Recognition of a DUF3887 protein by an antibody Fv

The target was a DUF3887 domain-containing protein from Actinomycetes, possibly a single domain of it. Its site was a largely helical surface rich in acidic side chains, with several arginines among them. All structures and binding effects described here were calculated, and none was measured.

Target sequence: MPAHGPLGSVREALRKLRDAEETLRDAVDVARTAGHTWQEIGDLLGTSRQAAFQRFGRPVDPTTGVSMTDLKPPDALDRARELVAELVGCQWQEVRRDFDDRMRAAVGEHELQLAWAQVAGSVGRYEGMGEPYARSTGDHTVVRMPLAFEAGERTVQVTYREDGQVAGLWIRPPEE

Starting antibody: VH: EVQLVESGGGLIQPGGSLRLSCAASGFILDLFRMSWVRQAPGKGLEWVSVIDYDGNTYYADSVKGRFTISRDNSKNTLYLQMSSLRAEDTAVYYCARGRTNYFIYWGQGTMVTVSS VL: DIQMTQSPFTLSASVGDRVTITCRASQSISNYLNWYQQKPGKAPKLLIYAASKLQSGVPSRFSGSESGTDFTLTISSLQPEDFATYYCQQSYNNIYTFGQGTKVEIK

Folding the sequences together gives this model.
Amino acid sequence: MPAHGPLGSVREALRKLRDAEETLRDAVDVARTAGHTWQEIGDLLGTSRQAAFQRFGRPVDPTTGVSMTDLKPPDALDRARELVAELVGCQWQEVRRDFDDRMRAAVGEHELQLAWAQVAGSVGRYEGMGEPYARSTGDHTVVRMPLAFEAGERTVQVTYREDGQVAGLWIRPPEE
Amino acid sequence: EVQLVESGGGLIQPGGSLRLSCAASGFILDLFRMSWVRQAPGKGLEWVSVIDYDGNTYYADSVKGRFTISRDNSKNTLYLQMSSLRAEDTAVYYCARGRTNYFIYWGQGTMVTVSS
Amino acid sequence: DIQMTQSPFTLSASVGDRVTITCRASQSISNYLNWYQQKPGKAPKLLIYAASKLQSGVPSRFSGSESGTDFTLTISSLQPEDFATYYCQQSYNNIYTFGQGTKVEIK
């Protein structure tokens, strides 16, 4: 009965959809390993480069392919996600928790509030957080977090020292 | 202000089911890793489960296959569905939010008693 | 697989004493070790994170240190409000592990 009735047909279609999505994800992974860009994949999907990366991207440096397991601190991506979530939530004290001494002296709660207000004035309401990516440069790790807004996109860039302190925080236009 | 309020605890027989809720306010729940941590009477703390911001879930071995963590973003609420309850599941259950590596915000807990 | 062995299980001390509580990890966990204080009937409170960093609002008499896989919480001059149970907690993997706890009793 369920396997042959209208609900059975819904179940079968959902299974096929899930299987096709897994196949697509595997194919995208193969294409990335072969050196194809997120722009090329986005063009095939009918989406932007950033949307393709948000949907299928893994936490690797897109310019070098270096695994994020080599990062210092090794949890830099998770730290950045949490910092950006606090920024989006206007939790200024939490954003500053791991600032190094220079950052703490230079960027107070008021400065964060003003910077965020400027973003909201330029591109509107926050709508979503993309997949972060990072690269190590000497003794620092730079994490980039794509953010979507009503009228545009921004990338939050967080620079970490090896001990996990924040050495830099920037809100930039999209890389392209 | 960040607040976490657990509810849904009570007395239940072994083999029963119970759903705990944790109402969150002052932050967008699905942007953070959220955990359940329990404490049996007179005993230490035991981490139970976590759901991350991507929706991936992880469980302590003692509850894997019996407990399910989930969330409802429209209600800003975290859940723990407990099934096949055992006497050793008797504990105060806390929900907690923090950074990846530690827990800063805790609720006051809800008591679950599994007894005949 | 990471085990946290906390000692002592119970500690009696007088106000003003220096109190030391230790945790040993079964393998290297870097500085992914935190300390919590819990008073009866209350939720735990974070004291120390990243092995040695003091949480905001925590008195400076609390400190943390590490040597290899050994971690230490120190209370330099015990106060009456420090009667509590203390827990270490590792976060090196995606499965968090607490020590067994140390109950500090006022002598």
């Amino acid at each position: 009965m369920p396997a042959h009735g209208p609900l059975g047909s819904v179940r079968e279609a959902l299974r096929k959809l899930r299987d096709a999505e897994e196949t697509l994800r595997d194919a995208v992974d193969v294409a990335r390993t072969a050196g194809h860009t997120w722009q090329e994949i986005g063009d095939l999907l009918g989406t932007s480069r950033q949307a393709a990366f948000q949907r299928f991207g893994r936490p690797v440096d897109p310019t070098t392919g270096v695994s994020m397991t080599d990062l210092k601190p090794p949890d830099a991506l998770d730290r950045a996600r949490e910092l950006v979530a606090e920024l989006v939530g206007c939790q200024w004290q939490e954003v500053r928790r791991d600032f190094d001494d220079r950052m703490r002296a230079a960027v107070g709660e008021h400065e964060l509030q003003l910077a965020w207000a400027q973003v909201a004035g330029s591109v509107g309401r926050y709508e979503g957080m993309g997949e972060p990516y990072a690269r190590s440069t000497g003794d620092h790790t730079v994490v980039r977090m794509p953010l979507a807004f009503e009228a545009g996109e921004r990338t939050v860039q967080v620079t970490y020292r090896e001990d996990g302190q924040v050495a830099g925080l920037w809100i930039r236009p999209p890389e392209e | 202000e960040v607040q976490l309020v657990e509810s849904g605890g009570g007395l239940i027989q072994p083999g029963g089911s119970l759903r705990l809720s944790c109402a969150a306010s002052g932050f967008i729940l699905d942007l953070f890793r959220m955990s359940w941590v329990r404490q049996a009477p007179g005993k230490g703390l035991e981490w139970v489960s976590v759901i991350d911001y991507d929706g991936n879930t992880y469980y302590a071995d003692s509850v894997k296959g019996r407990f399910t963590i989930s969330r409802d973003n429209s209600k800003n609420t975290l859940y723990l569905q407990m099934s096949s309850l055992r006497a050793e599941d008797t504990a105060v259950y806390y929900c907690a939010r923090g950074r990846t590596n530690y827990f800063i915000y805790w609720g006051q807990g809800t008591m679950v008693t599994v007894s005949s | 697989d990471i085990q946290m062995t906390q000692s002592p299980f119970t500690l009696s001390a007088s106000v003003g004493d220096r109190v030391t509580i230790t945790c040993r990890a079964s393998q290297s966990i870097s500085n992914y070790l935190n300390w919590y204080q819990q008073k009866p009937g209350k939720a735990p409170k974070l004291l120390i994170y990243a092995a040695s960093k003091l949480q905001s609002g925590v008195p400076s008499r609390f400190s943390g240190s590490e040597s290899g896989t050994d971690f230490t919480l120190t209370i330099s001059s015990l106060q009456p409000e420090d009667f509590a149970t203390y827990y270490c907690q590792q976060s090196y993997n995606n499965i968090y592990t607490f020590g067994q706890g140390t109950k500090v009793e006022i002598k």

Antibody residues carry H: for the heavy chain or L: for the light chain and are numbered sequentially along each; target residues have no prefix. In the starting model, CDR-H1 and CDR-H2 lay along the helix bearing D78, R81, E82, A85 and E86, while CDR-H3 also reached E94, R97 and D98. Each mutant was built from the current lead, initially the starting antibody, and compared with it.

1. The predicted effect of the framework substitution L:Y49L on binding was favorable. The tyrosine had only grazed R97 and D98, whereas leucine packed against R97. H:R99 moved away from that like-charged residue, and H:Y53 gained a hydrogen bond to E82. The smaller side chain may have suited the aliphatic stem of R97 and eased repulsion nearby. This mutant became the current lead.

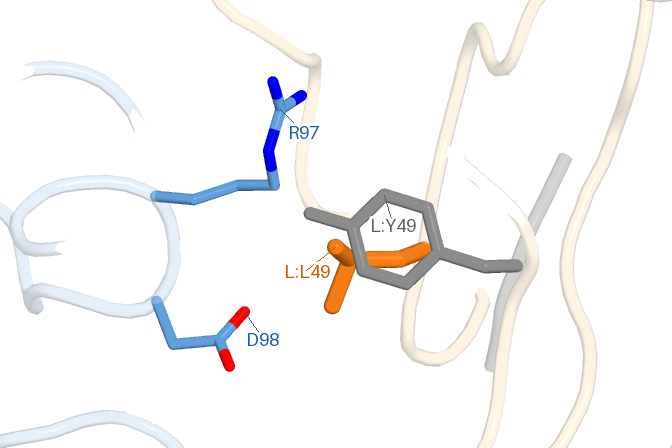
L:Y49L beside R97 and D98, with the old side chain in gray, the new one in orange and target residues in blue. Dashes in these pictures mark polar contacts in a single prediction; the text goes by what most predictions agree on, which may be fewer bonds.

2. The next mutant combined H:Y53D in CDR-H2 with H:G98E in CDR-H3, and the computed verdict was strongly destabilizing for binding. H:Y53 had rested on D78, R81 and E82, hydrogen-bonding to the last, while H:G98 had no stable contact. The mutant could not be placed reliably on the target. Adding carboxylates near an acidic helix plausibly caused repulsion, although the substitutions were not separated. Neither was kept.

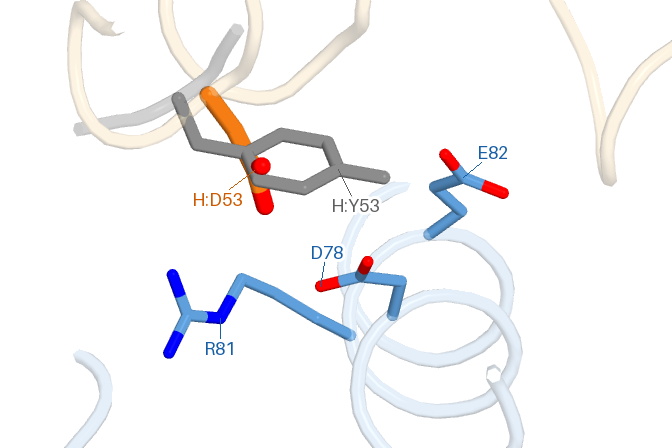
H:Y53D near D78, R81 and E82, with the mutant superimposed on the earlier pose.

3. Following H:I104P in CDR-H3, the target was predicted to be bound about as well as by the current lead. Isoleucine had packed against R97, which proline scarcely reached. At E82, a salt bridge from H:R99 appeared and the hydrogen bond from H:Y53 disappeared. Either these changes offset one another or the isoleucine contributed little. The lead was unchanged.

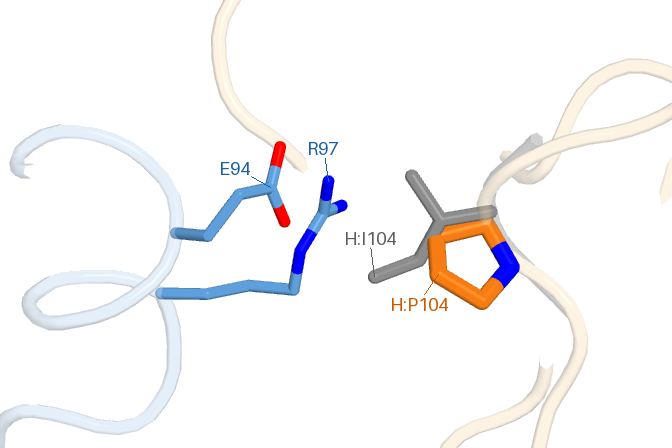
H:I104P with E94 and R97.

4. H:Y53M was a predicted improvement on the current lead. Methionine preserved the packing against D78, R81 and E82 but gave up the hydrogen bond to E82, and H:Y102 gained contact with D98. That bond was apparently dispensable, and a flexible, uncharged side chain may have fitted the stems of these charged residues better than a rigid ring. The substitution was carried forward.

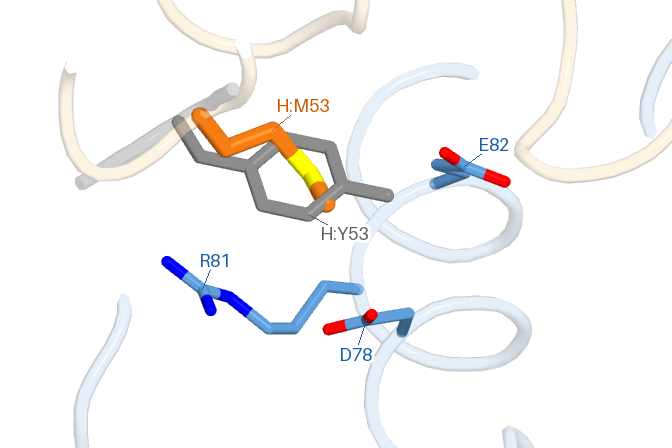
H:Y53M against D78, R81 and E82.

5. The modeled complex suggested that H:L31Y in CDR-H1, together with H:G98A, tightened binding relative to the current lead. Leucine had contacted only A85; tyrosine retained that contact, extended to M129 and hydrogen-bonded to Y126. Alanine, like glycine before it, merely brushed E82. H:R99 exchanged a hydrogen bond to the E94 backbone for a salt bridge with E82. The ring's longer reach offered a likely explanation, but alanine might also have steadied CDR-H3, so neither could be credited alone. Both entered the lead.

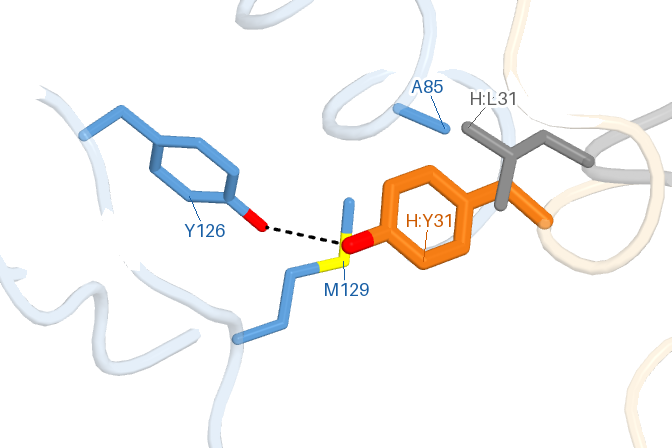
H:L31Y with A85, Y126 and M129.

6. The predicted effect of H:N101P with H:Y102L, both in CDR-H3, was highly unfavorable. Proline packed against R79, which asparagine had only approached, but leucine lost the tyrosine's packing on R97 and D98 and its hydrogen bond to D98. Despite new backbone hydrogen bonds elsewhere, the bonds from H:G26 and H:R97 to Q91 and from H:Y31 to Y126 vanished. Loss of the ring, a proline-induced change in the loop, or both may have shifted the antibody. The pair was discarded.

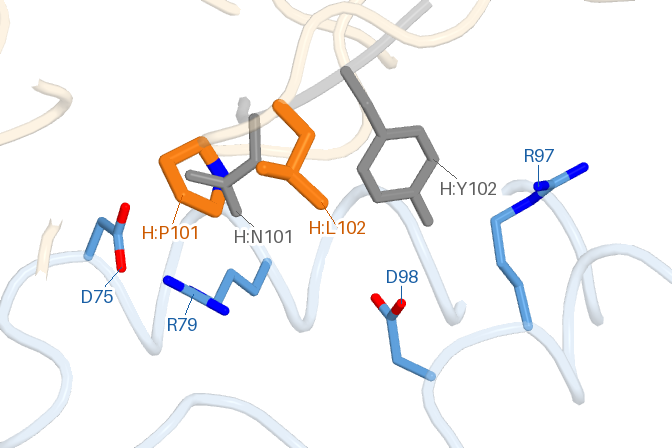
H:N101P and H:Y102L with D75, R79, R97 and D98.

7. For H:D54S in CDR-H2 combined with H:T100G in CDR-H3, the calculation indicated severe destabilization of binding. H:D54 had formed a salt bridge with R81, and H:T100 had packed on D75 while hydrogen-bonding to E82 through both side chain and backbone. No dependable binding geometry emerged. Serine lacked the charge and glycine the hydroxyl, so either loss could have loosened the hold on this helix. The lead stood.

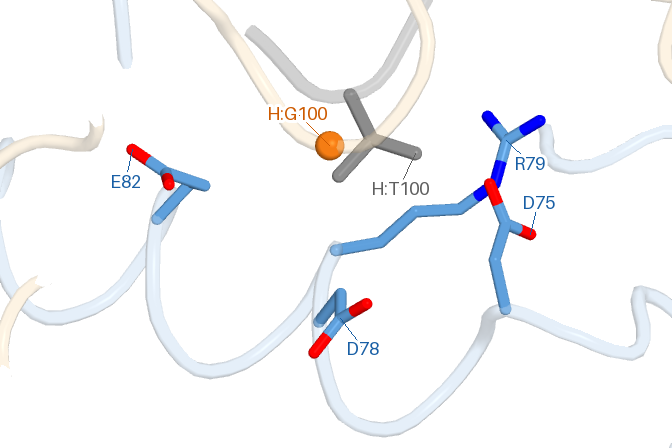
H:T100G among D75, D78, R79 and E82.

8. After the reversion L:L49Y, the target was expected to be bound far worse than by the current lead. Both leucine and tyrosine made only marginal contact with R97 and D98 in this background, so direct contacts did not explain the difference. However, H:R99 lost its E82 salt bridge and its packing on E82 and E86, and settled against R97 again. Together with mutant 1, this suggested that L:49 acted indirectly, by influencing where H:R99 lay. Leucine was retained.

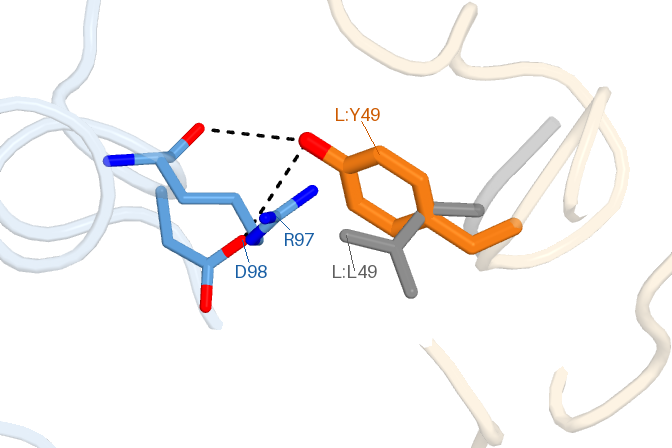
L:L49Y beside R97 and D98.

9. H:R33Y in CDR-H1 was computed to be a large regression from the current lead. Arginine had been at the fringe of E82, whereas tyrosine packed against D78 and hydrogen-bonded to it. H:T100 shifted toward D78 and traded its side-chain bond to E82 for one to D75, and H:Y31 lost its bond to Y126. The new contacts apparently did not compensate for this rearrangement or for removing a positive charge near the acidic helix. Arginine stayed.

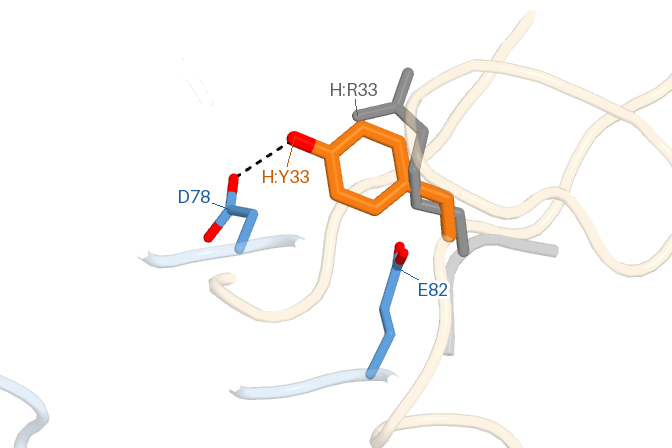
H:R33Y with D78 and E82.

10. Modeling suggested that H:D54G with H:R99Y greatly loosened binding relative to the current lead. H:D54 had paired with R81, and H:R99, in CDR-H3, had formed salt bridges with E82, E86 and D98. The mutant's position on the target was uncertain. Neither replacement could supply those ionic interactions, a probable cause, though their separate costs were unresolved. Neither was adopted.

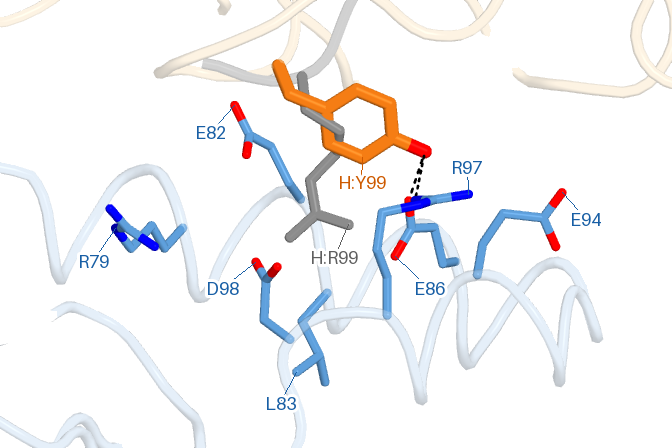
H:R99Y amid target residues including E82, E86, R97 and D98.

11. The predicted effect of the reversion H:M53Y, paired with L:Q55K in CDR-L2, was strongly unfavorable. Methionine had covered D78, R81 and E82, while glutamine had packed against R97 and hydrogen-bonded to it. No trustworthy complex was obtained. Because earlier designs had accommodated H:Y53, repulsion between the lysine and R97 was the more likely cause, but this was not tested alone. The lead was kept.

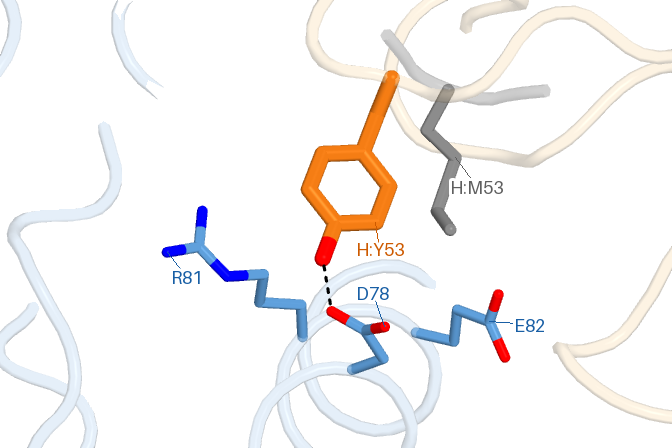
H:M53Y against D78, R81 and E82.

12. With H:Y105Q in CDR-H3, the computed verdict was markedly destabilizing for binding. Tyrosine had packed against E94 and hydrogen-bonded to it; glutamine made no persistent contact. More distant packing, of H:Y31 on M129 and H:M53 on D78, was also lost. Polarity alone seemed insufficient here, and the ring may have helped orient the whole antibody. Tyrosine remained.

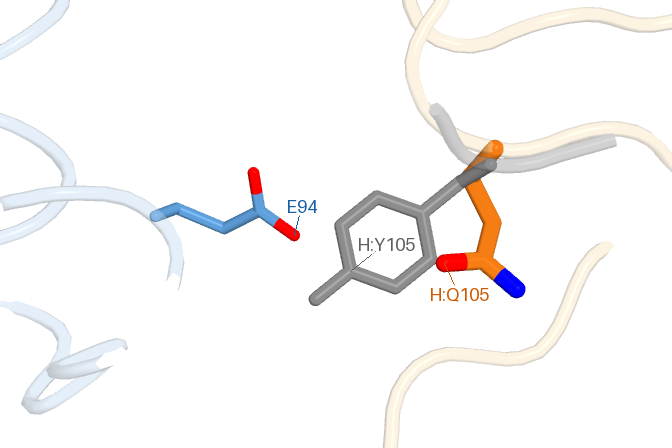
H:Y105Q beside E94.

13. Following H:R99A, the target was predicted to be bound much worse than by the current lead. The salt bridges to E82, E86 and D98 disappeared, leaving alanine in slight contact with E82, and H:Y31 lost its bond to Y126. This single substitution isolated the arginine's importance, presumably as a long cation able to span the acidic cluster. It was not carried forward.

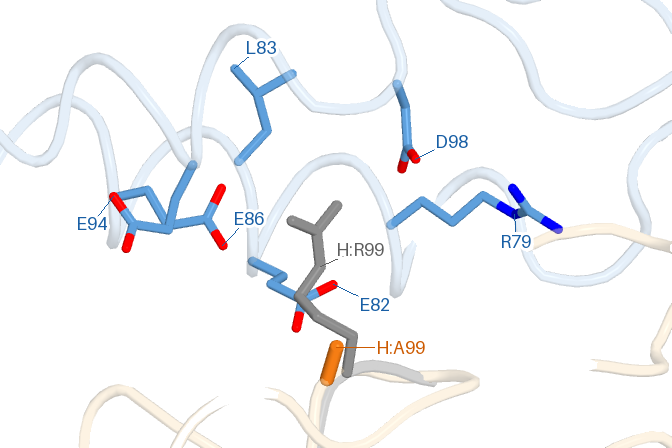
H:R99A amid target residues including E82, E86 and D98.

14. H:R99E with H:Y102T was a steep predicted regression from the current lead. The arginine had engaged E82, E86 and D98, and the tyrosine had lain against R97 and D98, hydrogen-bonding to the latter. The mutant yielded no convincing arrangement. Glutamate among carboxylates would be expected to repel, and threonine lacked the ring's reach, but their contributions could not be divided. The lead was unchanged.

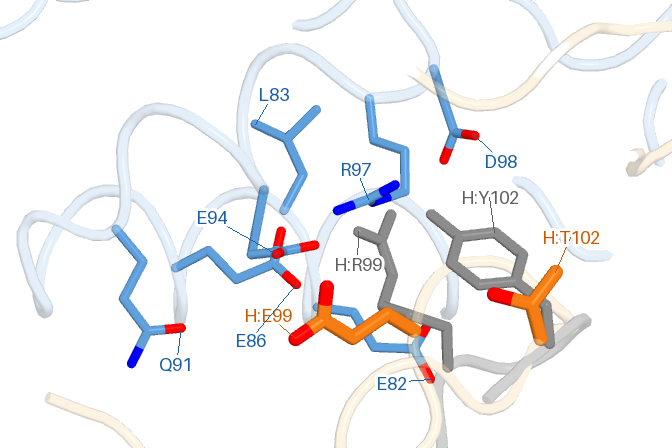
H:R99E and H:Y102T near E82, E86, R97 and D98, with the mutant superimposed on the earlier pose.

The best design overall was mutant 5, which carried L:Y49L, H:Y53M, H:L31Y and H:G98A. It was predicted to bind far better than the starting antibody, and its interface was modeled with confidence.

Final antibody: VH: EVQLVESGGGLIQPGGSLRLSCAASGFILDYFRMSWVRQAPGKGLEWVSVIDMDGNTYYADSVKGRFTISRDNSKNTLYLQMSSLRAEDTAVYYCARARTNYFIYWGQGTMVTVSS VL: DIQMTQSPFTLSASVGDRVTITCRASQSISNYLNWYQQKPGKAPKLLILAASKLQSGVPSRFSGSESGTDFTLTISSLQPEDFATYYCQQSYNNIYTFGQGTKVEIK

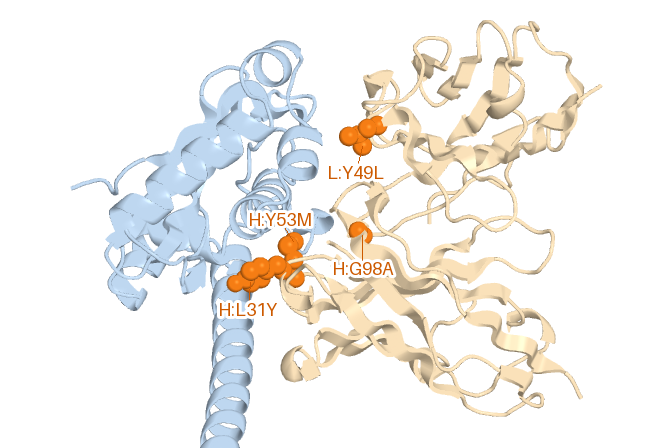
The final complex, with the target in pale blue, the antibody in pale orange and the side chains that differ from the start as orange spheres.

The predictions favored positive charge facing the target's acidic center: above all arginine at H:99, spanning E82, E86 and D98, accompanied by H:R97 at E86 and H:R33 near E82. Around it they favored tyrosine at H:105 against E94, flexible methionine at H:53 over D78, R81 and E82, and leucine rather than tyrosine at L:49. H:104 tolerated proline.

Evidence from paired substitutions was less specific, but supported tyrosine at H:31 reaching Y126 and M129, alanine at H:98, tyrosine at H:102 over R97 and D98, aspartate at H:54 opposite R81, threonine at H:100 bonding to E82, and neutral glutamine at L:55 beside R97. The models argued against adding carboxylates near the acidic helix, placing positive charge beside R97, or gaining peripheral contacts at the expense of the network around E82.